A binder for this site on an invasion associated locus B family protein from Tardiphaga sp. faces a mixed surface, where methionine, valine and phenylalanine lie among polar and charged groups on strands and loops. Covering nonpolar side chains releases water favourably, but burying a polar group is costly unless it finds a new hydrogen-bonding partner. Every structure and outcome here comes from computational prediction, and none has been tested by experiment.

The target sequence: MKRLMVAGLLACAASAAHAQLEPKMIGNWMVSSETAPSGSGRIFTAVTSGRTMALSVRCIAKRLNLTLFPVTSGTTPRAAGDQFRVRFRVDALPDLDTNARALDTQVIQIDPDKRIVKAIRDAREIVVRLTAPMGVTEMLAYDAAGAQKALVDVIRECPLD

The starting design, a 78-residue minibinder: MITITIFIFVKSKNGDFKAMKTLSAETLPDGKIRVRFADDDGTVYEREVELNENDDSPVTVRFYELPDGSEVFIMIFK

Predicted starting complex, target first:
Amino acid sequence: MKRLMVAGLLACAASAAHAQLEPKMIGNWMVSSETAPSGSGRIFTAVTSGRTMALSVRCIAKRLNLTLFPVTSGTTPRAAGDQFRVRFRVDALPDLDTNARALDTQVIQIDPDKRIVKAIRDAREIVVRLTAPMGVTEMLAYDAAGAQKALVDVIRECPLD
Amino acid sequence: MITITIFIFVKSKNGDFKAMKTLSAETLPDGKIRVRFADDDGTVYEREVELNENDDSPVTVRFYELPDGSEVFIMIFK
């Protein structure tokens, strides 16, 4: 960030960050697109929220990115490096398992799996079971209405096939 | 130029999110982001958002209470 901010300041003569000022709502998803900081390619972001945590699906430099992060102030903080088992239940499909790790006290990065993102695209209901190292399980539910349209740009830039 | 995505929402009593209008975002010399935003009545708020120190973390989430007691969520993606 700081390295890119310095480069941006030199290019623009102004110090303002470029931000998506009006995100688009598609069903229960908040969507945006940005030009990557390197100036090549685009970043596509789609976020849907449950009661306590949001689920984010992004395509960054042709790489899928899946994260969970809190949307309530009372969420128990996590420690960077904490590892989790993650199980996705999407509608009536068979469960899909993956792993995740905490990047900091807020953000959990889920190992992306194209099969999981494909299921999310077609989803009406998503339940994520997050199991901490000591076996404590948290269940996160999402109404994914609009996912097909919301993820169009993510999937175009990060093809699932 | 630094490109970031900012989502600003207030959570209703029913659990629904309502997007707030982001008016501006400015990177400060200390690395914080000065964000100005408005509610439906046109009242303007300003917050200085501290980013996560971990450069690998793709999102920062900060929570602020408005004068009416509602909670605002500022999500900054990098």

All substitutions are in the binder. Each trial is compared with the working design, the best one up to that point.

Binder N52 hydrogen-bonds to target D104, while binder V61 rests against target F69 and bonds through its backbone to Q106. How would you characterise the predicted effect of N52D+V61S? Unfavourable: modelled binding suffers. No reliable bound arrangement emerges. Aspartate may repel D104 and serine offers F69 less nonpolar surface, but the two effects cannot be separated.

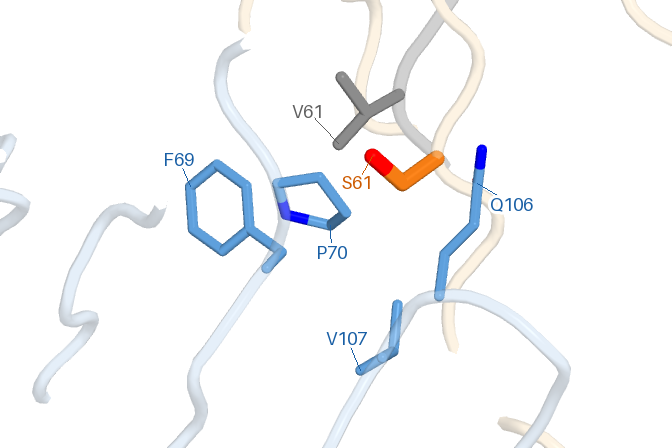
V61S near target F69, P70, Q106 and V107, with the old side chain gray, the new one orange and the target's residues blue. The close-ups each come from a single predicted structure, whose polar contacts are dashed; the text goes by what most predictions agree on, which may be fewer bonds.

Binder A25, in the third strand, only grazes target A17 and A19. What's the likely effect of A25V? Likely no real change in predicted binding. Valine reaches target L21, while binder R62 loses its hydrogen bond to target Q106. The added contact appears to be worth little, and A25 stays.

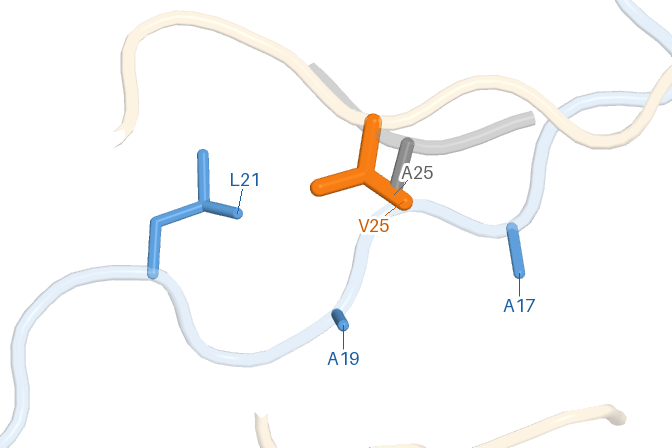
A25V with target A17, A19 and L21.

Binder V59, in the sixth strand, sits against target F69 and V107. How does V59F look for binding? Poor; predicted binding deteriorates. The model no longer places the binder with any certainty. Both side chains are nonpolar, so the ring is probably too bulky for the space that valine fills.

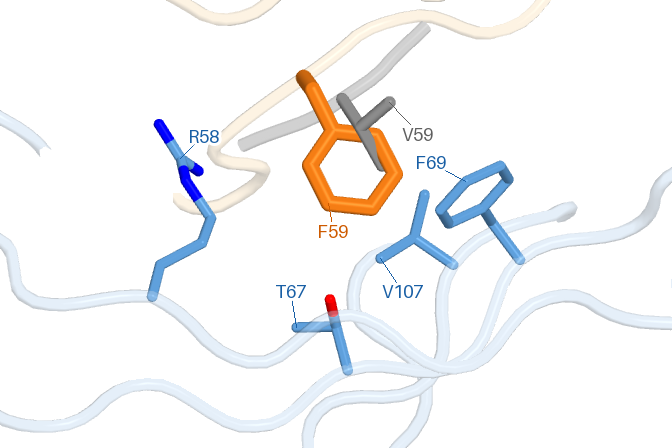
V59F with target R58, T67, F69 and V107.

Binder F7, in the first strand, lies across target P23, M30, S32, T45 and V47, and the binder's loop residue P58 meets target L103 and V107. Which way does predicted binding move with F7I+P58D? Downward: it deteriorates. The binder's position becomes uncertain. Isoleucine may cover less than the ring, and aspartate brings charge to nonpolar neighbours; either could be responsible.

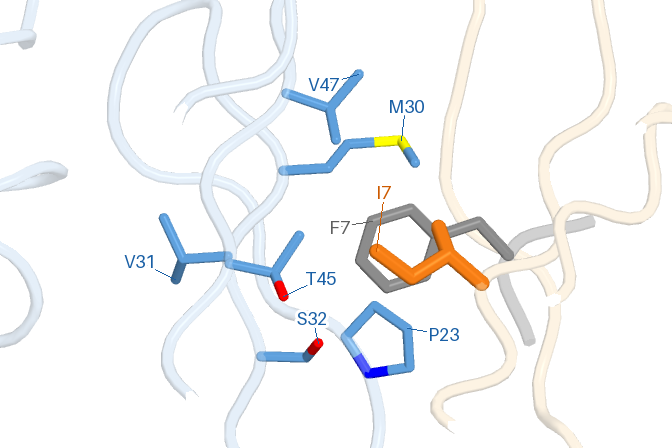
F7I with target P23, M30, V31, S32, T45 and V47.

Binder A19, in the second strand, makes no lasting contact with the target. How would you characterise the effect of A19L? Favourable: computed binding improves. Leucine reaches target P23, K24, M25 and M30, probably filling nonpolar space that alanine leaves empty. Other contacts shift too: binder F7 gains target V31, and binder F9 and K11 reach target V71 as binder F17 leaves it. A19L enters the working design.

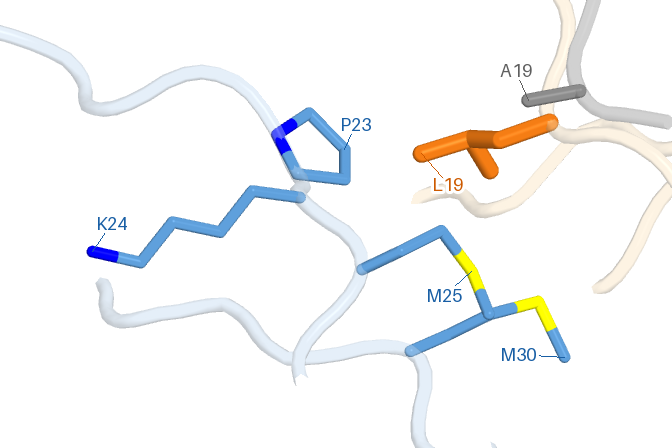
A19L with target P23, K24, M25 and M30.

Binder T3, in the N-terminal tail, touches target E34 and hydrogen-bonds to the backbone of T35. What's the likely effect of T3K? Predicted binding stays about where it was. Lysine only brushes those residues and forms no salt bridge with E34. The threonine's contacts seem dispensable, though T3 is kept.

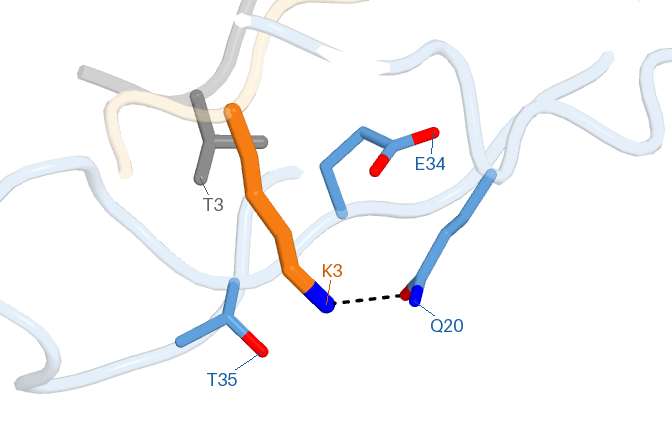
T3K with target Q20, E34 and T35.

Binder F73, in the seventh strand, covers target V71 and T72. How does F73P look for binding? Promising: modelled binding improves. Proline keeps only V71, while binder F9 gains target S49 and binder F17 gains target N28. Proline lacks a backbone NH and often disrupts strands, so the gain is surprising. A small repositioning may help, but the contacts give no clear explanation. F73P is carried forward.

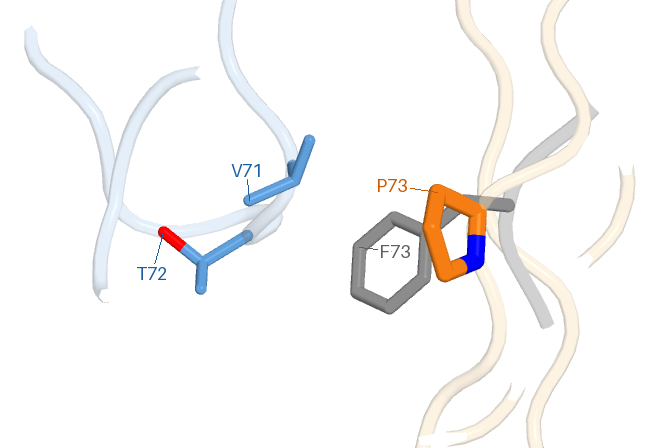
F73P with target V71 and T72.

Binder N54 hydrogen-bonds to the backbone of target L103, and binder V61 still meets target F69 and Q106. In which direction does N54I+V61R take binding? Downward, according to the prediction. Arginine touches F69, P70 and Q106 and hydrogen-bonds to Q106, but isoleucine finds no regular partner, and binder N52 loses its bond to target D104. Loosening of this binder loop may outweigh the new contacts, although neither substitution is tested alone.

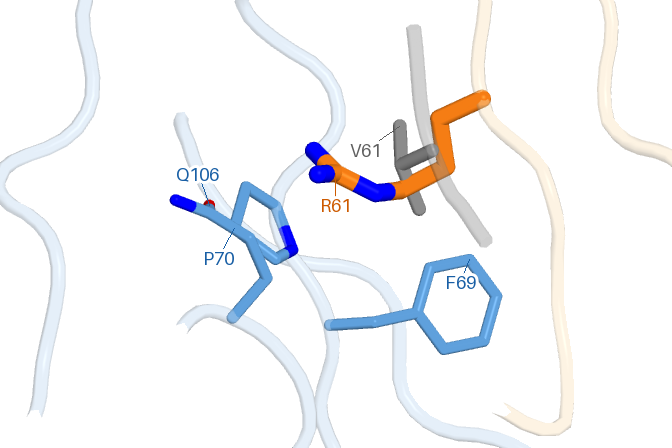
V61R with target F69, P70 and Q106.

Binder F7 now spans target P23, M30, V31, S32, T45 and V47. How would you characterise the effect of F7Y? Unfavourable: predicted binding suffers. Tyrosine hydrogen-bonds to both the side chain and backbone of S32, but gives up V31 and T45. Accommodating the hydroxyl probably shifts the ring, at a cost the new bonds do not repay.

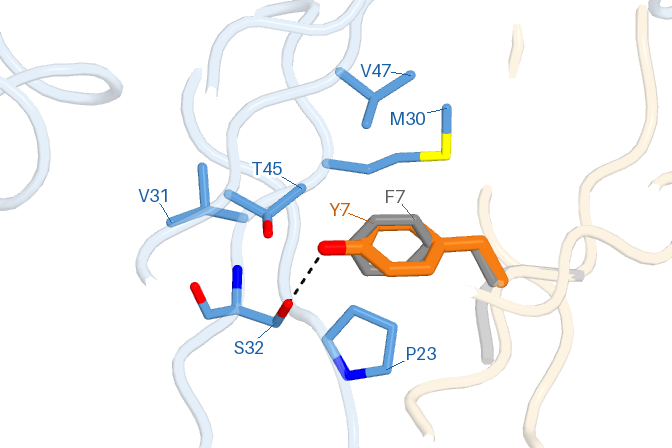
F7Y with target P23, M30, V31, S32, T45 and V47.

Binder L19 nestles among target P23, K24, M25 and M30. What's the likely effect of L19Y? Likely a loss in modelled binding. Tyrosine retains only M25, and the contacts of binder F9 with target S49 and binder F17 with target N28 disappear. The long, flat side chain seems unable to fit where leucine does.

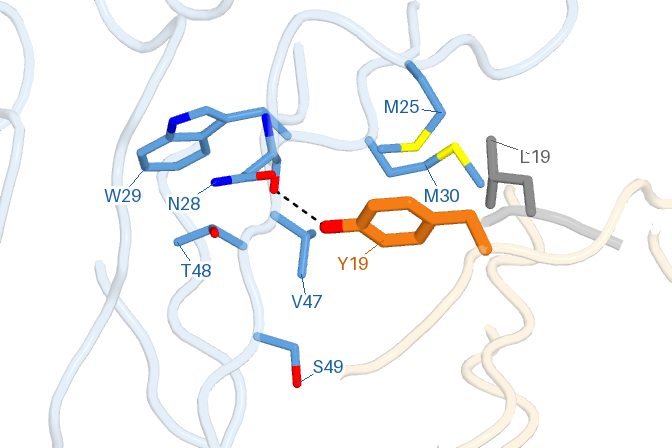
L19Y with target M25, N28, W29, M30, V47, T48 and S49.

Binder K11 hydrogen-bonds to the backbone of target G50, and binder R62 only skims target Q106. How does K11L+R62K look for binding? Unremarkable, with predicted binding essentially unchanged. Leucine lightly touches target G50, R51 and V71, and the new lysine has no consistent partner. Neither original side chain appears essential, unless opposing effects cancel. The pair is not adopted.

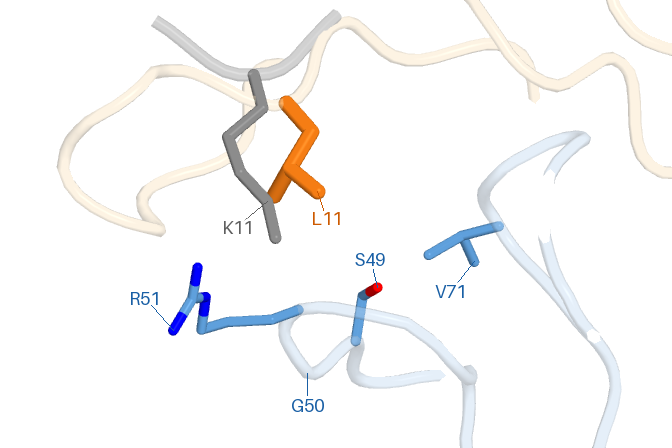
K11L with target S49, G50, R51 and V71.

Binder L19 still contacts target P23, K24, M25 and M30. Which way does L19I move binding? The prediction shows no clear movement. Isoleucine meets the same residues, suggesting that a medium-sized aliphatic side chain matters more here than where it branches. Leucine stays.

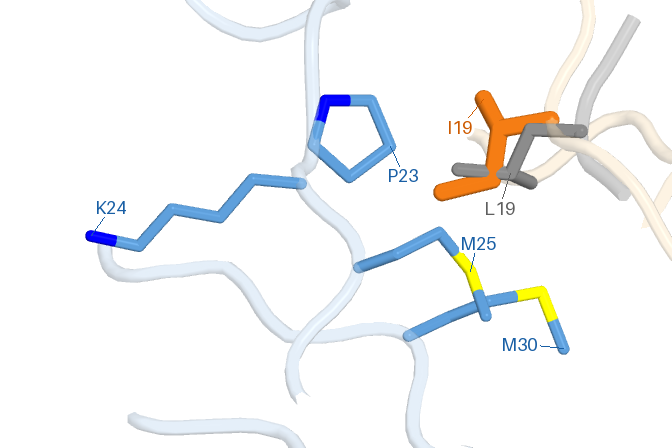
L19I with target P23, K24, M25 and M30.

The ring of binder F7 stretches from target P23 and M30 to T45 and V47. How would you characterise the effect of F7H? Unfavourable: computed binding suffers. Histidine keeps P23 and M30 and hydrogen-bonds to target S32, but loses V31, T45 and V47. A smaller, more polar ring apparently cannot cover the patch, and, as with tyrosine, bonding to S32 does not compensate.

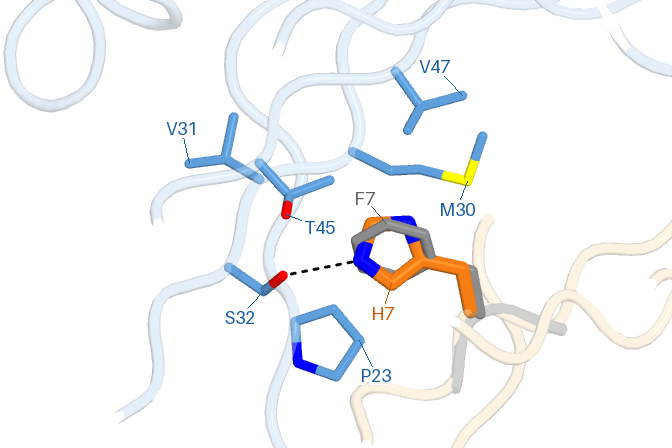
F7H with target P23, M30, V31, S32, T45 and V47.

With binder F7 on that same patch, what's the likely effect of F7N? Likely a large loss in predicted binding. Asparagine touches only target P23 and M30, and the neighbouring binder F9 loses target S49 and V71. A small amide probably leaves much of the patch uncovered and unsettles the rest of the binder's first strand.

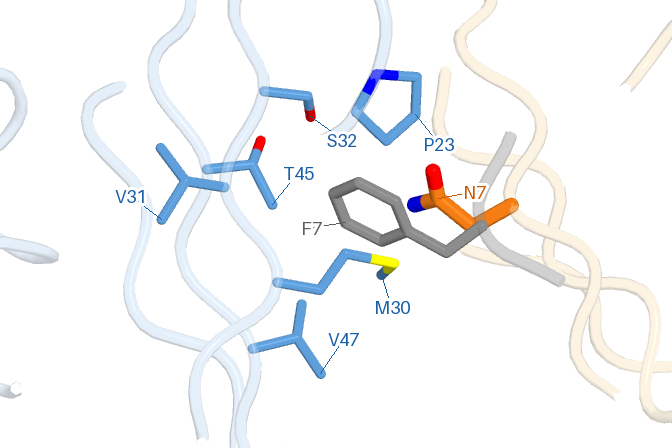
F7N with target P23, M30, V31, S32, T45 and V47.

Binder F63 lies along target V71, T72 and S73, and binder F77 contacts target T45, V47, S56, R58 and F69. How does F63D+F77N look for binding? Very poor; predicted binding deteriorates sharply. The model finds no dependable way to seat the binder. Exchanging large rings for small polar groups probably removes much buried surface, though each substitution's share is unknown.

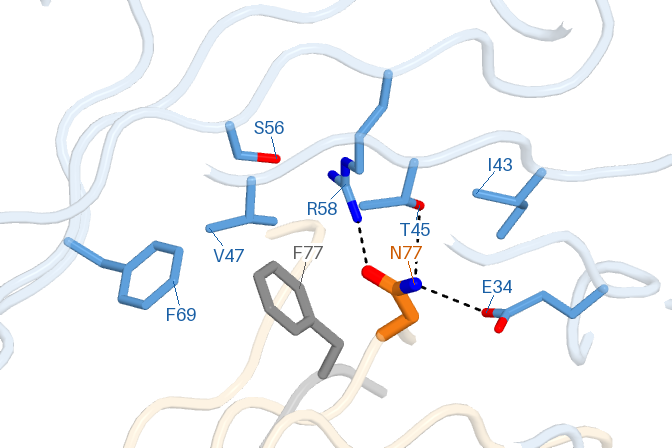
F77N with target E34, I43, T45, V47, S56, R58 and F69.

Binder I4, in the tail, has only glancing contact with target H18, Q20 and E34. In which direction does I4T take binding? Upward: modelled binding improves. Residue 4 now hydrogen-bonds through its backbone to Q20, although a few contacts elsewhere lapse. Threonine may suit these polar surroundings better than isoleucine, but a backbone bond explains a side-chain preference only indirectly. I4T joins the working design.

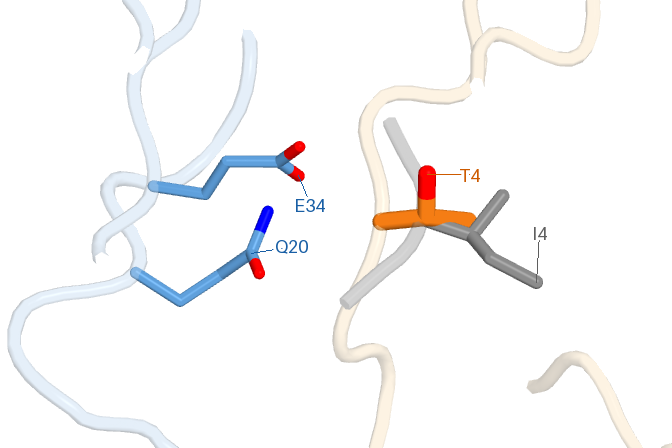
I4T with target Q20 and E34.

The binder's loop residue S57 hydrogen-bonds to target D104. How would you characterise the effect of S57A? Neutral: predicted binding is about the same. Alanine loses the bond and leans on target L103 instead. The exchange may be roughly even, and S57 remains.

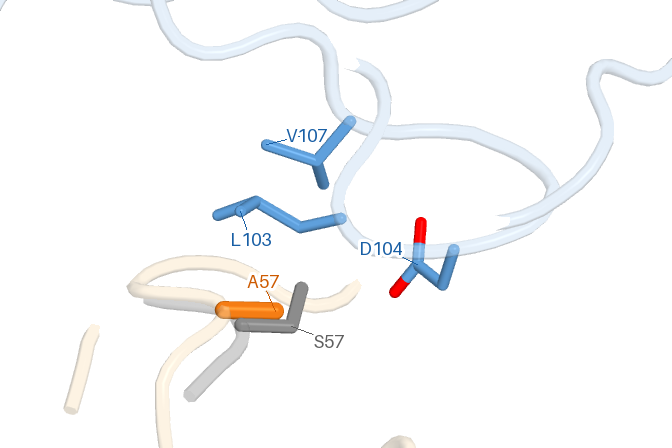
S57A with target L103, D104 and V107.

Binder K11 hydrogen-bonds to the backbone of target G50 and R51, while binder F17 touches target M25, N28, M30 and S49. What's the likely effect of K11R+F17A? Likely a gain in predicted binding. Arginine bonds to S49 and the G50 backbone, alanine just brushes M25, and binder M75 regains contact with target M30. Removing the ring may give arginine access to S49, but neither substitution can be credited alone. Both are kept.

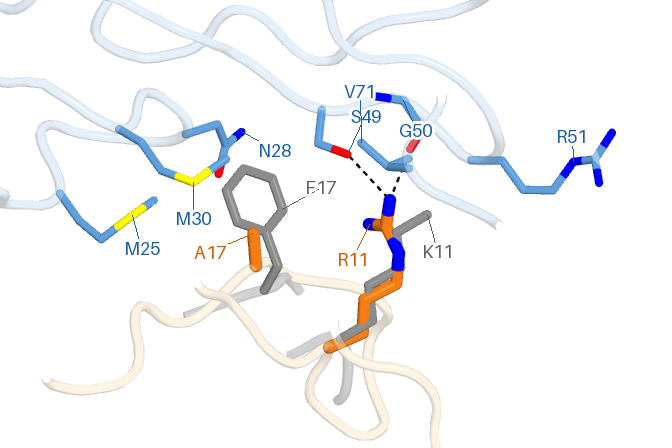
K11R+F17A with target M25, N28, M30, S49, G50, R51 and V71.

Binder K78, at the C-terminus, makes only faint contact with target R58. How does K78A look for binding? Unremarkable, with computed binding little changed. Alanine has similarly slight contact with target E34, and binder N52 gains a hydrogen bond to target Q106. The terminal side chain seems to contribute little, and K78 is retained.

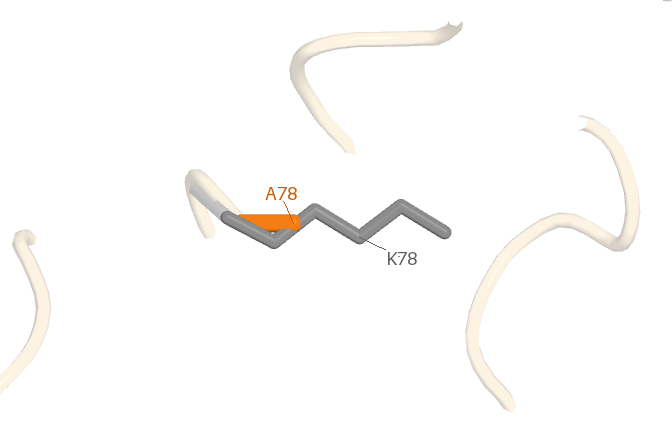
K78A, with no target residue close enough to be drawn.

The best design overall carries I4T+K11R+F17A+A19L+F73P. Its predicted binding is far better than the starting design's, and its interface is modelled with confidence.

The final sequence: MITTTIFIFVRSKNGDAKLMKTLSAETLPDGKIRVRFADDDGTVYEREVELNENDDSPVTVRFYELPDGSEVPIMIFK

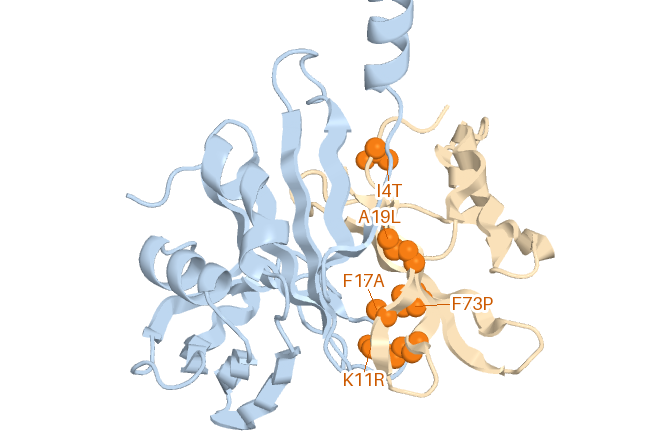
The whole final complex, with the target pale blue, the binder pale orange and the side chains that differ from the start as orange spheres.

For this target, the predictions favour nonpolar side chains closely matched to the available space. Binder position 7 wants phenylalanine over target P23, M30, T45 and V47; tyrosine, histidine and especially asparagine do worse. Position 19 wants leucine or isoleucine against target P23, K24, M25 and M30, where alanine appears too short and tyrosine too bulky. Position 59 prefers valine to phenylalanine beside target F69 and V107. Binder F63 and F77 are worth keeping, as are V61 and the loop residues N52, N54 and P58, although the evidence for these comes only from paired substitutions.

Around that core, the predictions favour threonine at binder position 4, which bonds to target E34 in the final model, proline at 73 beside target V71, and arginine at 11 together with alanine at 17. Binder positions 3, 25, 57, 62 and 78 tolerate the substitutions tried. The changes to avoid are enlarging side chains that already fit and trading broad nonpolar contact for a polar group, even one that gains a hydrogen bond.